The target is dynein assembly factor with WD repeat domains 1, from Bilateria.

Target sequence: MDKTCKIWDTAMGKCVGNLRGHDDEILDVVFDFTGQFITLASADSSARVYNAVTHHCICKLDGHAGEILKISFNPQGTKLLTASADKTAKVWDPKSGTCLQTLEGHTDEIFSCAFNYEGDTVITGSKDNTCRIWR

Starting binder sequence: GLSDEALTLEVSLLYETRKRGRLTLALQVRMRDGDDERQFNPQVEAEVDRDGNIVRAHLSFPDGQQLPALPESSLRAFAEAIAALFFRRR

This is the structural model for those sequences.
Amino acid sequence: MDKTCKIWDTAMGKCVGNLRGHDDEILDVVFDFTGQFITLASADSSARVYNAVTHHCICKLDGHAGEILKISFNPQGTKLLTASADKTAKVWDPKSGTCLQTLEGHTDEIFSCAFNYEGDTVITGSKDNTCRIWR
Amino acid sequence: GLSDEALTLEVSLLYETRKRGRLTLALQVRMRDGDDERQFNPQVEAEVDRDGNIVRAHLSFPDGQQLPALPESSLRAFAEAIAALFFRRR
């Protein structure tokens, strides 16, 4: 299992960057729509946001008490959403790493999270056999 | 910010079929609004790549059924969340 993420230019077959810092399995890789950020979520309960051009770490998303199982951007690239085994989802500022909101209510691990197309609604899916719609 | 209150949908799988990267889920969805409970039977069709990622998802309802307060622009995100939930249970 990789604890790093390599960025490849598939047209050239060439590694163009490496993203480092996670100590455990990488569970998700997300690029924002605007090309500003790359985010890695891992089983070590953290995520790291990287500059998509320079590949330098911008911030660490730290605060979940369990593995981050899914991460996504809103369509505008201004917010990150994480879903965790700690039964919460969190909304973050990708530029600062600040947790803007914690979504509580699920009674088991959250496997899935996404913003809707407008970016004004969040949907979470949990091992508790529920989906929650947050507006 | 988002509301602290969320609409909670209890989702049960009635049956599924899988054919060549296509997943079809027939679902029972129960929505609780205080003490009231409403039931819906949507179907999700999802395309899954060979790595297990949901590439596309579509939600449909029998005639006359609709999830309240789930606008058209949210249906894809909802369908993807549902498909991911049950795909992981294989």
């Amino acid at each position: 299992m990789d604890k790093t993420c390599k960025i490849w230019d598939t047209a050239m077959g060439k590694c163009v960057g490496n993203l480092r810092g996670h100590d455990d399995e990488i569970l998700d890789v997300v690029f924002d729509f605007t090309g500003q950020f790359i985010t890695l979520a891992s089983a070590d309960s953290s995520a790291r946001v990287y500059n998509a051009v320079t590949h330098h770490c911008i911030c660490k998303l730290d605060g979940h008490a369990g593995e981050i199982l899914k991460i996504s951007f809103n369509p505008q690239g201004t917010k990150l959403l994480t879903a965790s085994a700690d039964k919460t989802a969190k909304v973050w500022d990708p530029k600062s790493g600040t947790c803007l909101q914690t979504l509580e209510g699920h009674t088991d691990e959250i496997f899935s999270c996404a913003f809707n197309y407008e970016g004004d609604t969040v949907i979470t899916g949990s091992k508790d056999n529920t989906c929650r719609i947050w507006r | 910010g988002l509301s602290d209150e969320a609409l909670t949908l209890e989702v049960s799988l009635l049956y599924e079929t899988r054919k060549r990267g296509r997943l079809t889920l027939a679902l029972q969805v129960r929505m609780r609004d205080g003490d009231d409970e409403r039931q819906f039977n949507p179907q999700v069709e999802a395309e899954v790549d060979r790595d297990g990622n949901i590439v596309r998802a579509h939600l449909s309802f029998p005639d006359g059924q609709q999830l309240p307060a789930l606008p058209e622009s949210s249906l894809r995100a909802f369908a993807e969340a549902i498909a991911a939930l049950f795909f992981r249970r294989r």

Nothing here has been measured: all structures and effects on binding are computed predictions.

## Variant 1: positions 3 and 11

Introducing serine 3 to glutamate and valine 11 to alanine is predicted to lower binding sharply. In the starting binder, Ser3 and Val11 form backbone hydrogen bonds with target Arg135 and Asn129, and Val11 rests against target Cys131. The variant yields no reliable model of the complex, so neither mutation can be singled out. The starting design remains the parent sequence.

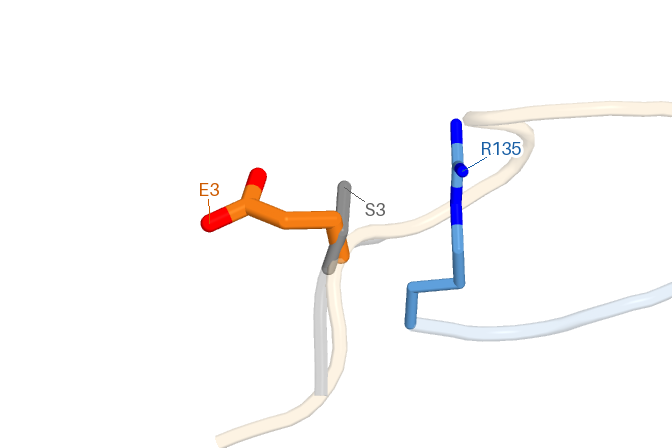
Serine 3 to glutamate near target Arg135, with the old side chain gray, the new one orange and the target blue. The close-ups each come from a single predicted structure, whose polar contacts are dashed; a bond that most other predictions lack is treated as absent in the text.

## Variant 2: positions 4 and 78

If the binder undergoes aspartate 4 to asparagine and phenylalanine 78 to leucine, its complex is expected to form much more readily. Loop position 4 only grazes the target in either form. On the binder's helix, Phe78 contacts target Ile123 and Cys131, whereas Leu78 meets Cys131 and Ile133. Binder Ala77 and Leu85 gain contacts too, suggesting that the smaller residue lets the helix settle, although the lost charge at position 4 may contribute. Both mutations enter the parent sequence.

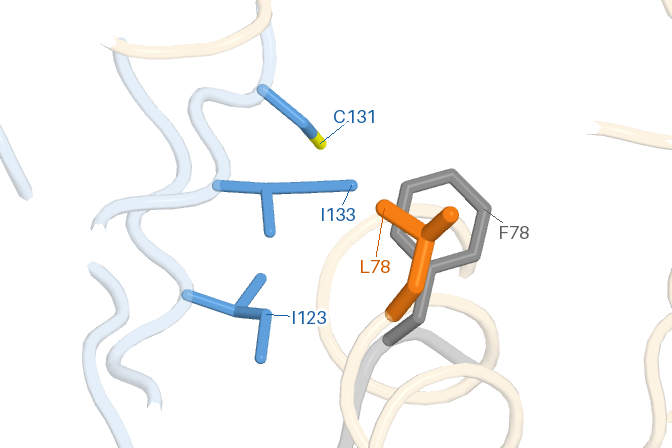
Phenylalanine 78 to leucine beside target Ile123, Cys131 and Ile133.

## Variant 3: positions 6 and 8

Predicted binding with alanine 6 to proline and threonine 8 to valine improves. Position 6 still lies against target Arg132 and Trp134, and position 8 against Thr130 and Arg132, so the contacts do not explain the gain. Proline may stiffen the binder's loop, while valine offers a wholly nonpolar surface and suits a strand. Both are carried forward.

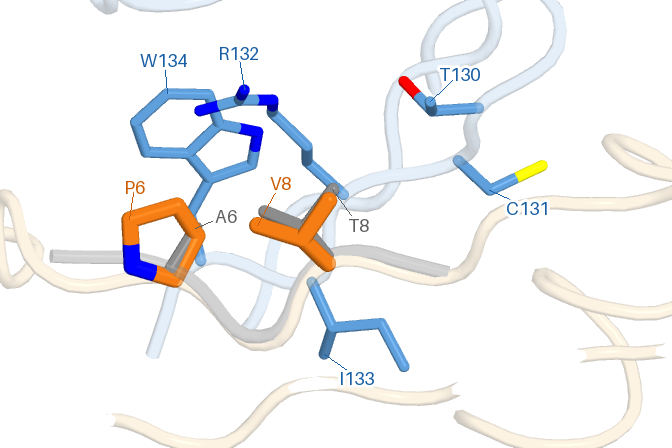
Alanine 6 to proline and threonine 8 to valine near target Thr130, Arg132 and Trp134.

## Variant 4: positions 6 and 74

With proline 6 to tryptophan and serine 74 to tyrosine, modelled binding falls far below that of the parent sequence. Pro6 sits against target Arg132 and Trp134, and Ser74 hydrogen-bonds to target Asn116. The variant cannot be placed dependably on the target, perhaps because one or both aromatic rings lack room. Neither is kept.

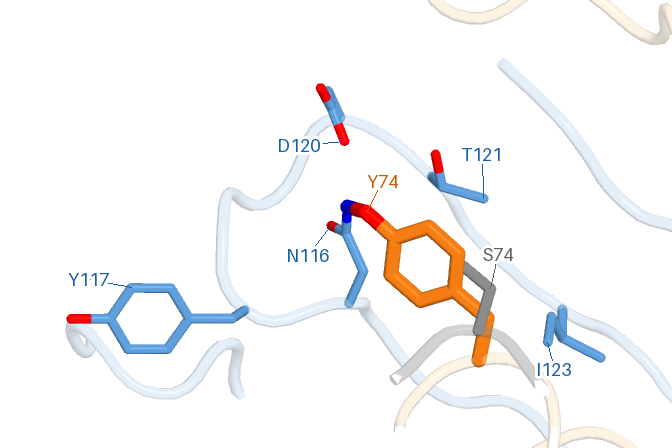
Serine 74 to tyrosine near target Asn116 and Tyr117.

## Variant 5: positions 10 and 85

In the variant with glutamate 10 to aspartate and leucine 85 to valine, predicted recognition of the target is intact. Position 10 stays peripheral. Leu85 touches target Phe111, Gly125, Ser126 and Cys131, while the shorter valine retains only Gly125. A smaller nonpolar residue apparently suffices at this point on the helix, but the parent sequence stands.

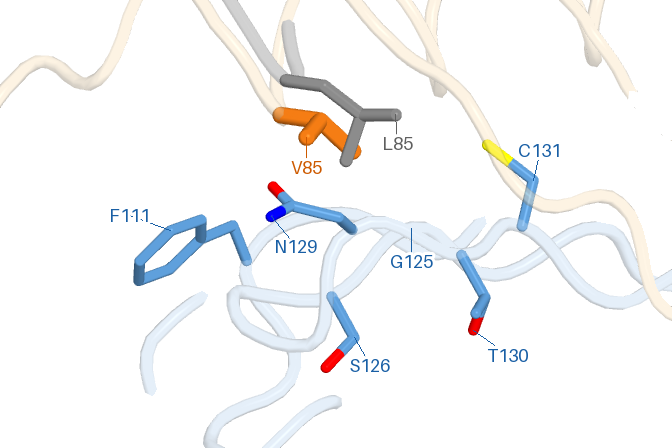
Leucine 85 to valine among target Phe111, Gly125, Ser126 and Cys131.

## Variant 6: positions 7 and 9

Introducing leucine 7 to phenylalanine and leucine 9 to methionine is expected to reduce binding greatly. Both strand positions keep their backbone hydrogen bonds to the target. However, Phe7 loses contact with target Arg135, and Met9 gives up leucine's side-chain contacts with target Cys131 and Ile133. Strand pairing alone seems insufficient without well-fitted side chains. Both mutations are discarded.

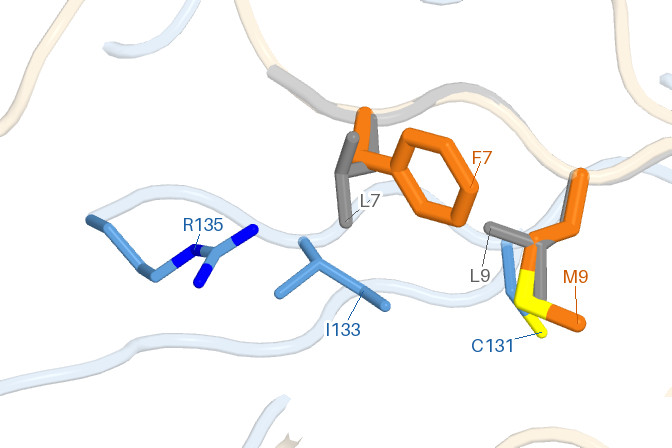
Leucine 7 to phenylalanine and leucine 9 to methionine beside target Cys131, Ile133 and Arg135.

## Variant 7: positions 4 and 81

If the binder takes asparagine 4 to proline and alanine 81 to valine, the complex is predicted to form more readily. Position 4 remains marginal. Ala81 hardly reaches the target, but Val81 nestles against target Ser112, Cys113, Ile123 and Thr124, and its backbone hydrogen-bonds to Ser112. Filling this space beneath the helix plausibly explains the gain, though proline may also help. This becomes the parent sequence.

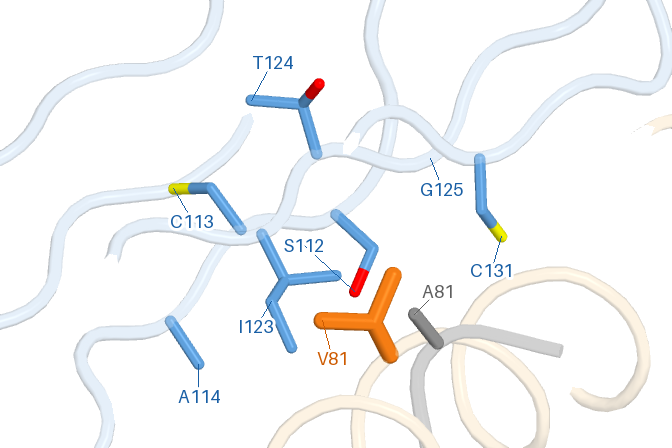
Alanine 81 to valine among target Ser112, Cys113, Ile123 and Thr124.

## Variant 8: positions 7 and 58

Computed binding with leucine 7 to isoleucine and histidine 58 to arginine holds. Ile7 preserves both the backbone bond and the side-chain contact with target Ile133, while position 58 has no lasting target contact in either form. Binder Asp33 gains a salt bridge to target Arg135, but binder Val81 and Arg89 lose hydrogen bonds. The parent sequence is retained.

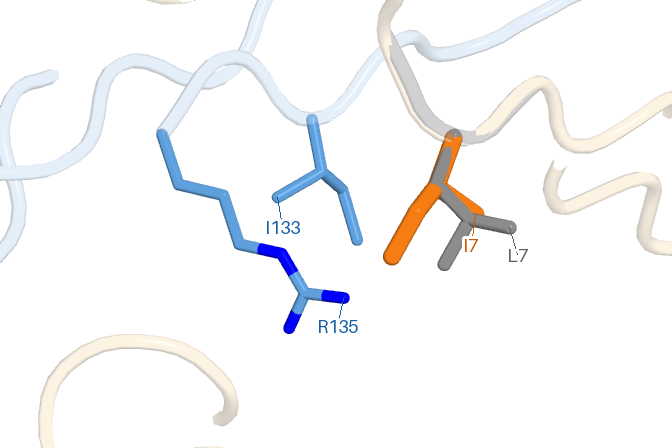
Leucine 7 to isoleucine beside target Ile133 and Arg135.

## Variant 9: positions 8 and 81

The variant with valine 8 to tyrosine and valine 81 to histidine greatly underperforms the parent sequence in predicted binding. Val8 lies against target Thr130 and Arg132, and Val81 fills the space by Ser112 and Ile123. No credible arrangement emerges with the rings in their place. Crowding is a possible cause, at either site, and both valines stay.

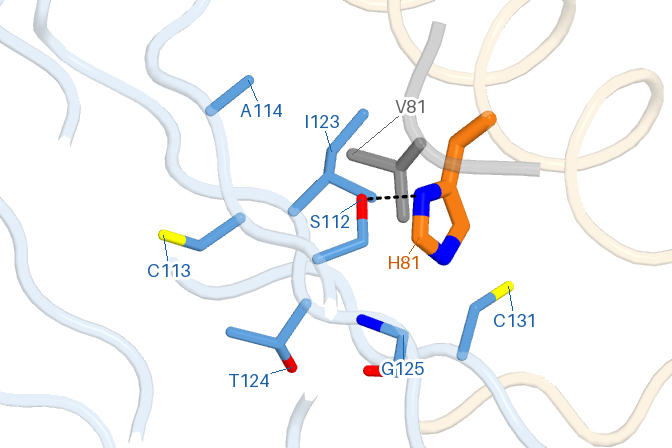
Valine 81 to histidine near target Ser112, Cys113 and Ile123.

## Variant 10: positions 2 and 85

With leucine 2 to histidine and leucine 85 to glutamate, modelled recognition is poorer. His2 keeps target Gln101, Val122 and Trp134, but exchanges Leu103 and Arg135 for Thr121. Glu85 loses target Ser126 and places a charge beside Phe111. Both mutations bring polar groups against partly nonpolar surfaces, probably at a cost in shedding water. Neither is adopted.

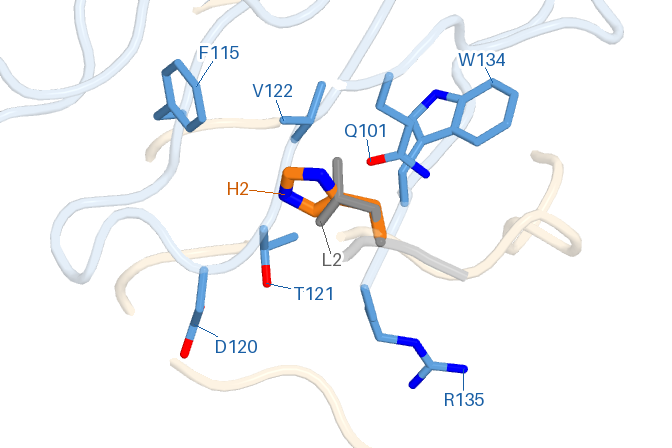
Leucine 2 to histidine near target Gln101, Thr121, Val122 and Trp134.

## Variant 11: positions 69 and 84

Introducing alanine 69 to asparagine and alanine 84 to glutamate is predicted to leave binding intact. Both alanines only brush the target. Asn69 makes a backbone hydrogen bond to target Arg135, and Glu84 forms a salt bridge with target Lys70 and a hydrogen bond with Ser112, while binder Val81 loses its own bond to Ser112. The new bonds may merely replace bonds to water. The parent sequence is unchanged.

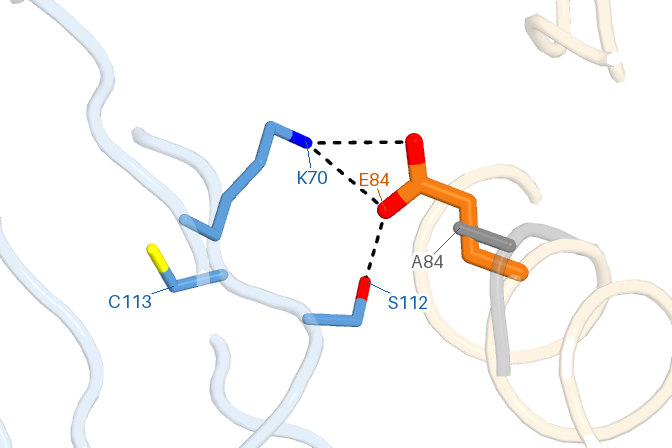
Alanine 84 to glutamate near target Lys70 and Ser112.

## Variant 12: positions 78 and 89

If the binder undergoes leucine 78 to proline and arginine 89 to lysine, the complex is expected to form far less readily. Pro78 loses target Cys131 and scarcely reaches Ile123. Lacking an amide hydrogen, it may also distort the helix. Lys89 makes neither of arginine's hydrogen bonds, to target Asn129 and the Lys127 backbone. Both mutations are dropped.

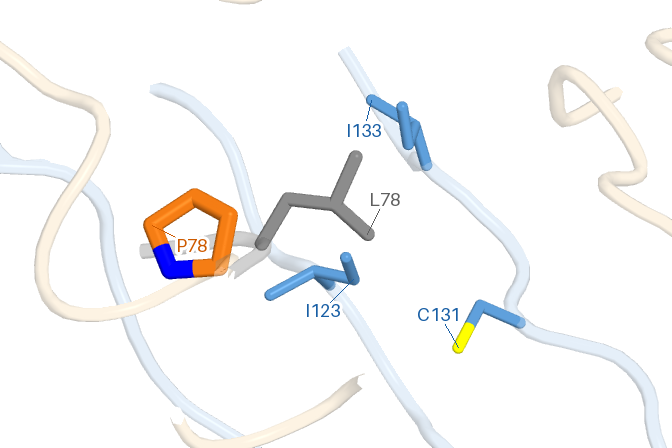
Leucine 78 to proline beside target Ile123 and Cys131.

## Variant 13: positions 2 and 7

Predicted binding with leucine 2 to phenylalanine and leucine 7 to isoleucine holds steady. Phe2 leaves target Leu103 but spreads onto Val91, Phe115, Asp120 and Thr121, and Ile7 adds contact with target Arg135. The binder's opening loop apparently has room for a ring, yet the broader contact brings no net gain. The parent sequence stays.

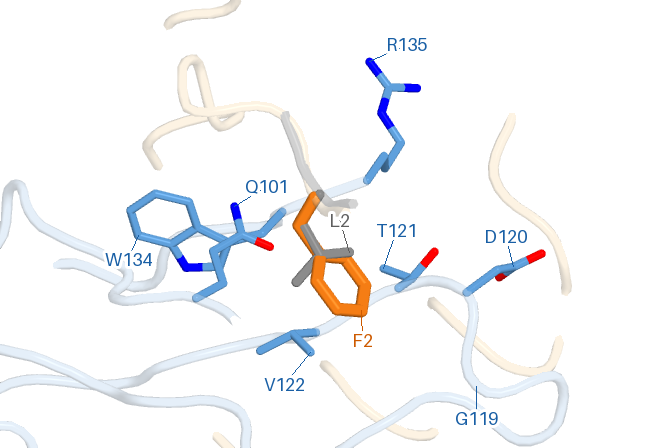
Leucine 2 to phenylalanine near target Asp120, Thr121, Val122 and Trp134.

## Variant 14: positions 2 and 9

With leucine 2 to phenylalanine and leucine 9 to isoleucine, computed binding parallels that of the parent sequence. Phe2 repeats its wider contacts. Ile9 keeps the backbone bond to target Cys131 and, unlike methionine, lies against both Cys131 and Ile133. This suggests that the site suits a branched nonpolar side chain. Neither mutation is carried forward.

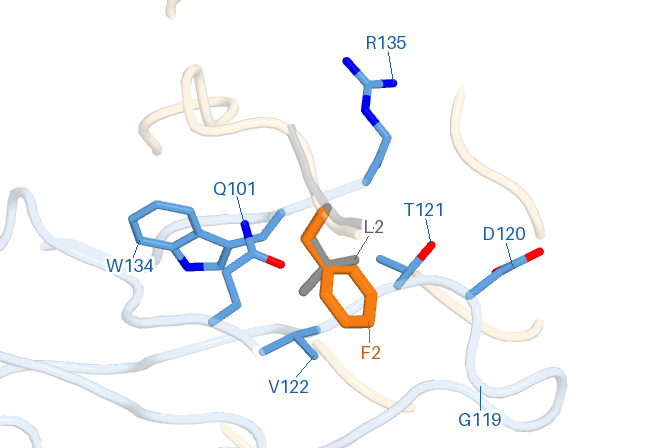
Leucine 2 to phenylalanine beside target Gln101, Val122 and Arg135.

## Variant 15: positions 78 and 89

In the variant with leucine 78 to isoleucine and arginine 89 to alanine, expected recognition is preserved. Ile78 keeps target Ile123 and trades Cys131 for Ile133. Ala89 forfeits arginine's hydrogen bonds but touches target Phe111. Those bonds thus appear dispensable, making proline the likelier cause of the loss in variant 12. The parent sequence remains.

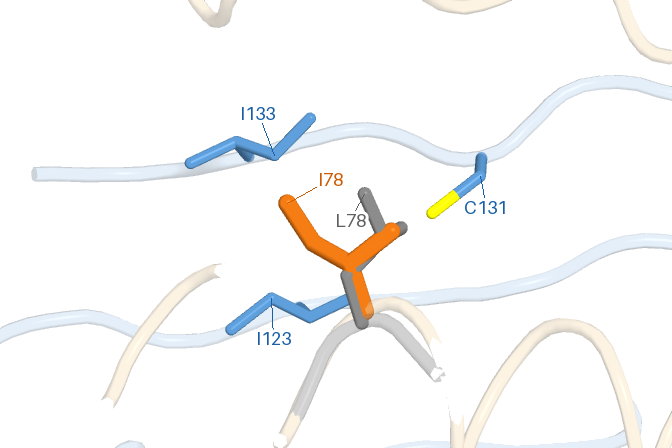
Leucine 78 to isoleucine among target Ile123, Cys131 and Ile133.

## Variant 16: positions 81 and 88

Introducing valine 81 to glutamine and arginine 88 to valine is predicted to lower binding. Gln81 hydrogen-bonds to target Ser112 and the Cys113 backbone but loses Thr124. Val88 makes firmer contact with target Phe111 than arginine does, while binder Arg32 comes near the like-charged target Arg132. A long polar residue may fit position 81 poorly, although the pair cannot be separated. Neither is kept.

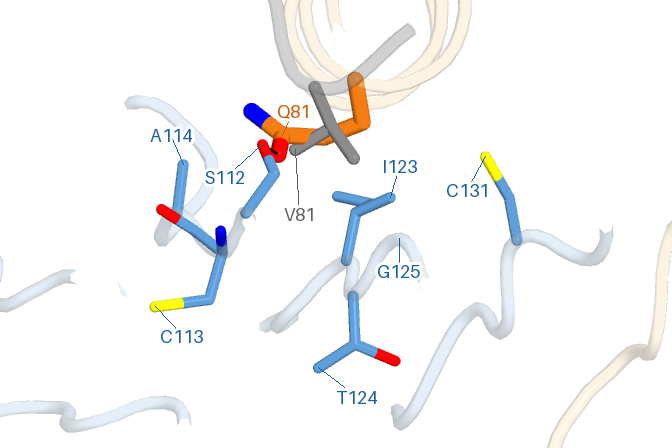
Valine 81 to glutamine near target Ser112, Cys113, Ile123 and Thr124.

## Variant 17: positions 6 and 85

If the binder takes proline 6 to valine and leucine 85 to glutamine, the modelled complex forms less readily. Val6 retains target Arg132 and Trp134 but lacks proline's rigidity. Gln85 touches target Phe111 and Gly125 and hydrogen-bonds to the Ser126 backbone. As in variant 10, polarity at position 85 accompanies a loss, though neither variant isolates it. The parent sequence is retained.

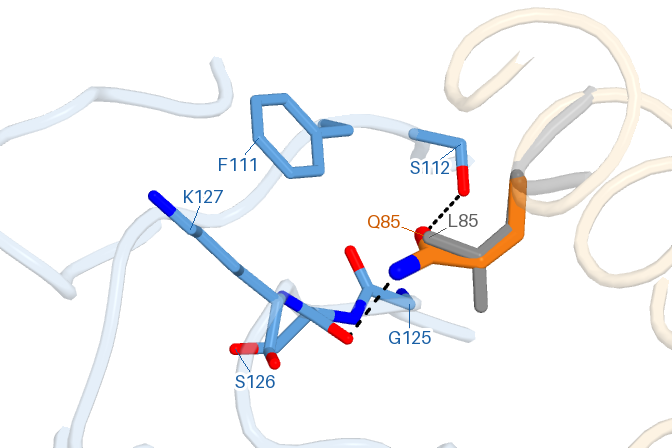
Leucine 85 to glutamine near target Phe111, Gly125 and Ser126.

## Variant 18: positions 9 and 89

Predicted binding with leucine 9 to glutamine and arginine 89 to glutamate worsens greatly. Gln9 keeps its backbone bond to target Cys131 but, like methionine, loses Ile133. Glu89 makes no lasting target contact. Because alanine is tolerated at position 89, suspicion falls on glutamine, though the reversed charge may also matter. Both mutations are discarded.

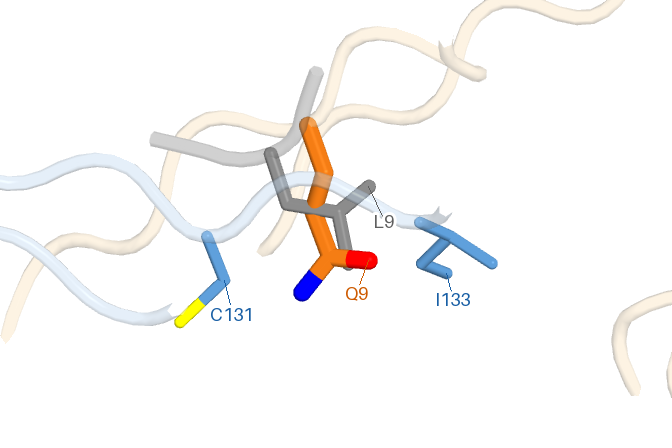
Leucine 9 to glutamine beside target Cys131 and Ile133.

## What the target wants from a binder

Variant 7 is the best design overall, with a confidently modelled interface and far better predicted binding than the start. It carries aspartate 4 to proline, alanine 6 to proline, threonine 8 to valine, phenylalanine 78 to leucine and alanine 81 to valine.

Final binder sequence: GLSPEPLVLEVSLLYETRKRGRLTLALQVRMRDGDDERQFNPQVEAEVDRDGNIVRAHLSFPDGQQLPALPESSLRALAEVIAALFFRRR

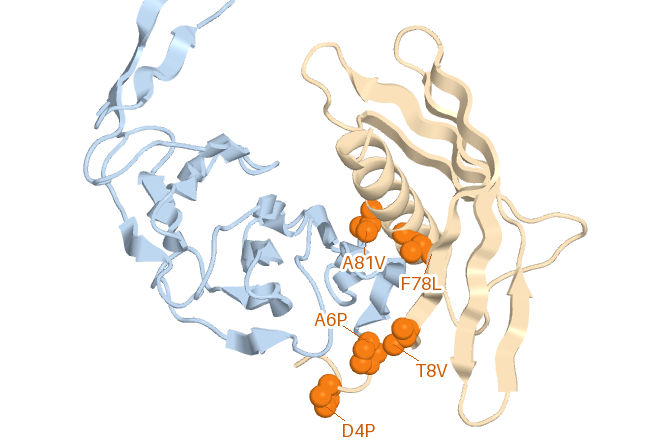
The final complex, with the target pale blue, the binder pale orange and side chains that differ from the start as orange spheres.

The predictions favor a binder strand whose positions 7, 9 and 11 pair with the backbone of target Ile133, Cys131 and Asn129, with leucine or isoleucine at 7 and 9 covering Ile133. Near target Arg132 and Trp134, they favor proline at binder position 6 and valine at 8, preceded by leucine or phenylalanine at 2.

On the binder's helix, they favor leucine or isoleucine at 78 against target Ile123, valine at 81 by Ser112 and Cys113, and leucine or valine at 85 near Phe111 and Gly125. Extra polar bonds at the rim show no predicted benefit.

Because the mutations come in pairs, the cautions are inferences. The predictions argue against bulky rings at binder positions 6, 7, 8, 74 and 81, proline at 78, methionine at 9, and polar side chains at 2, 9, 81 and 85.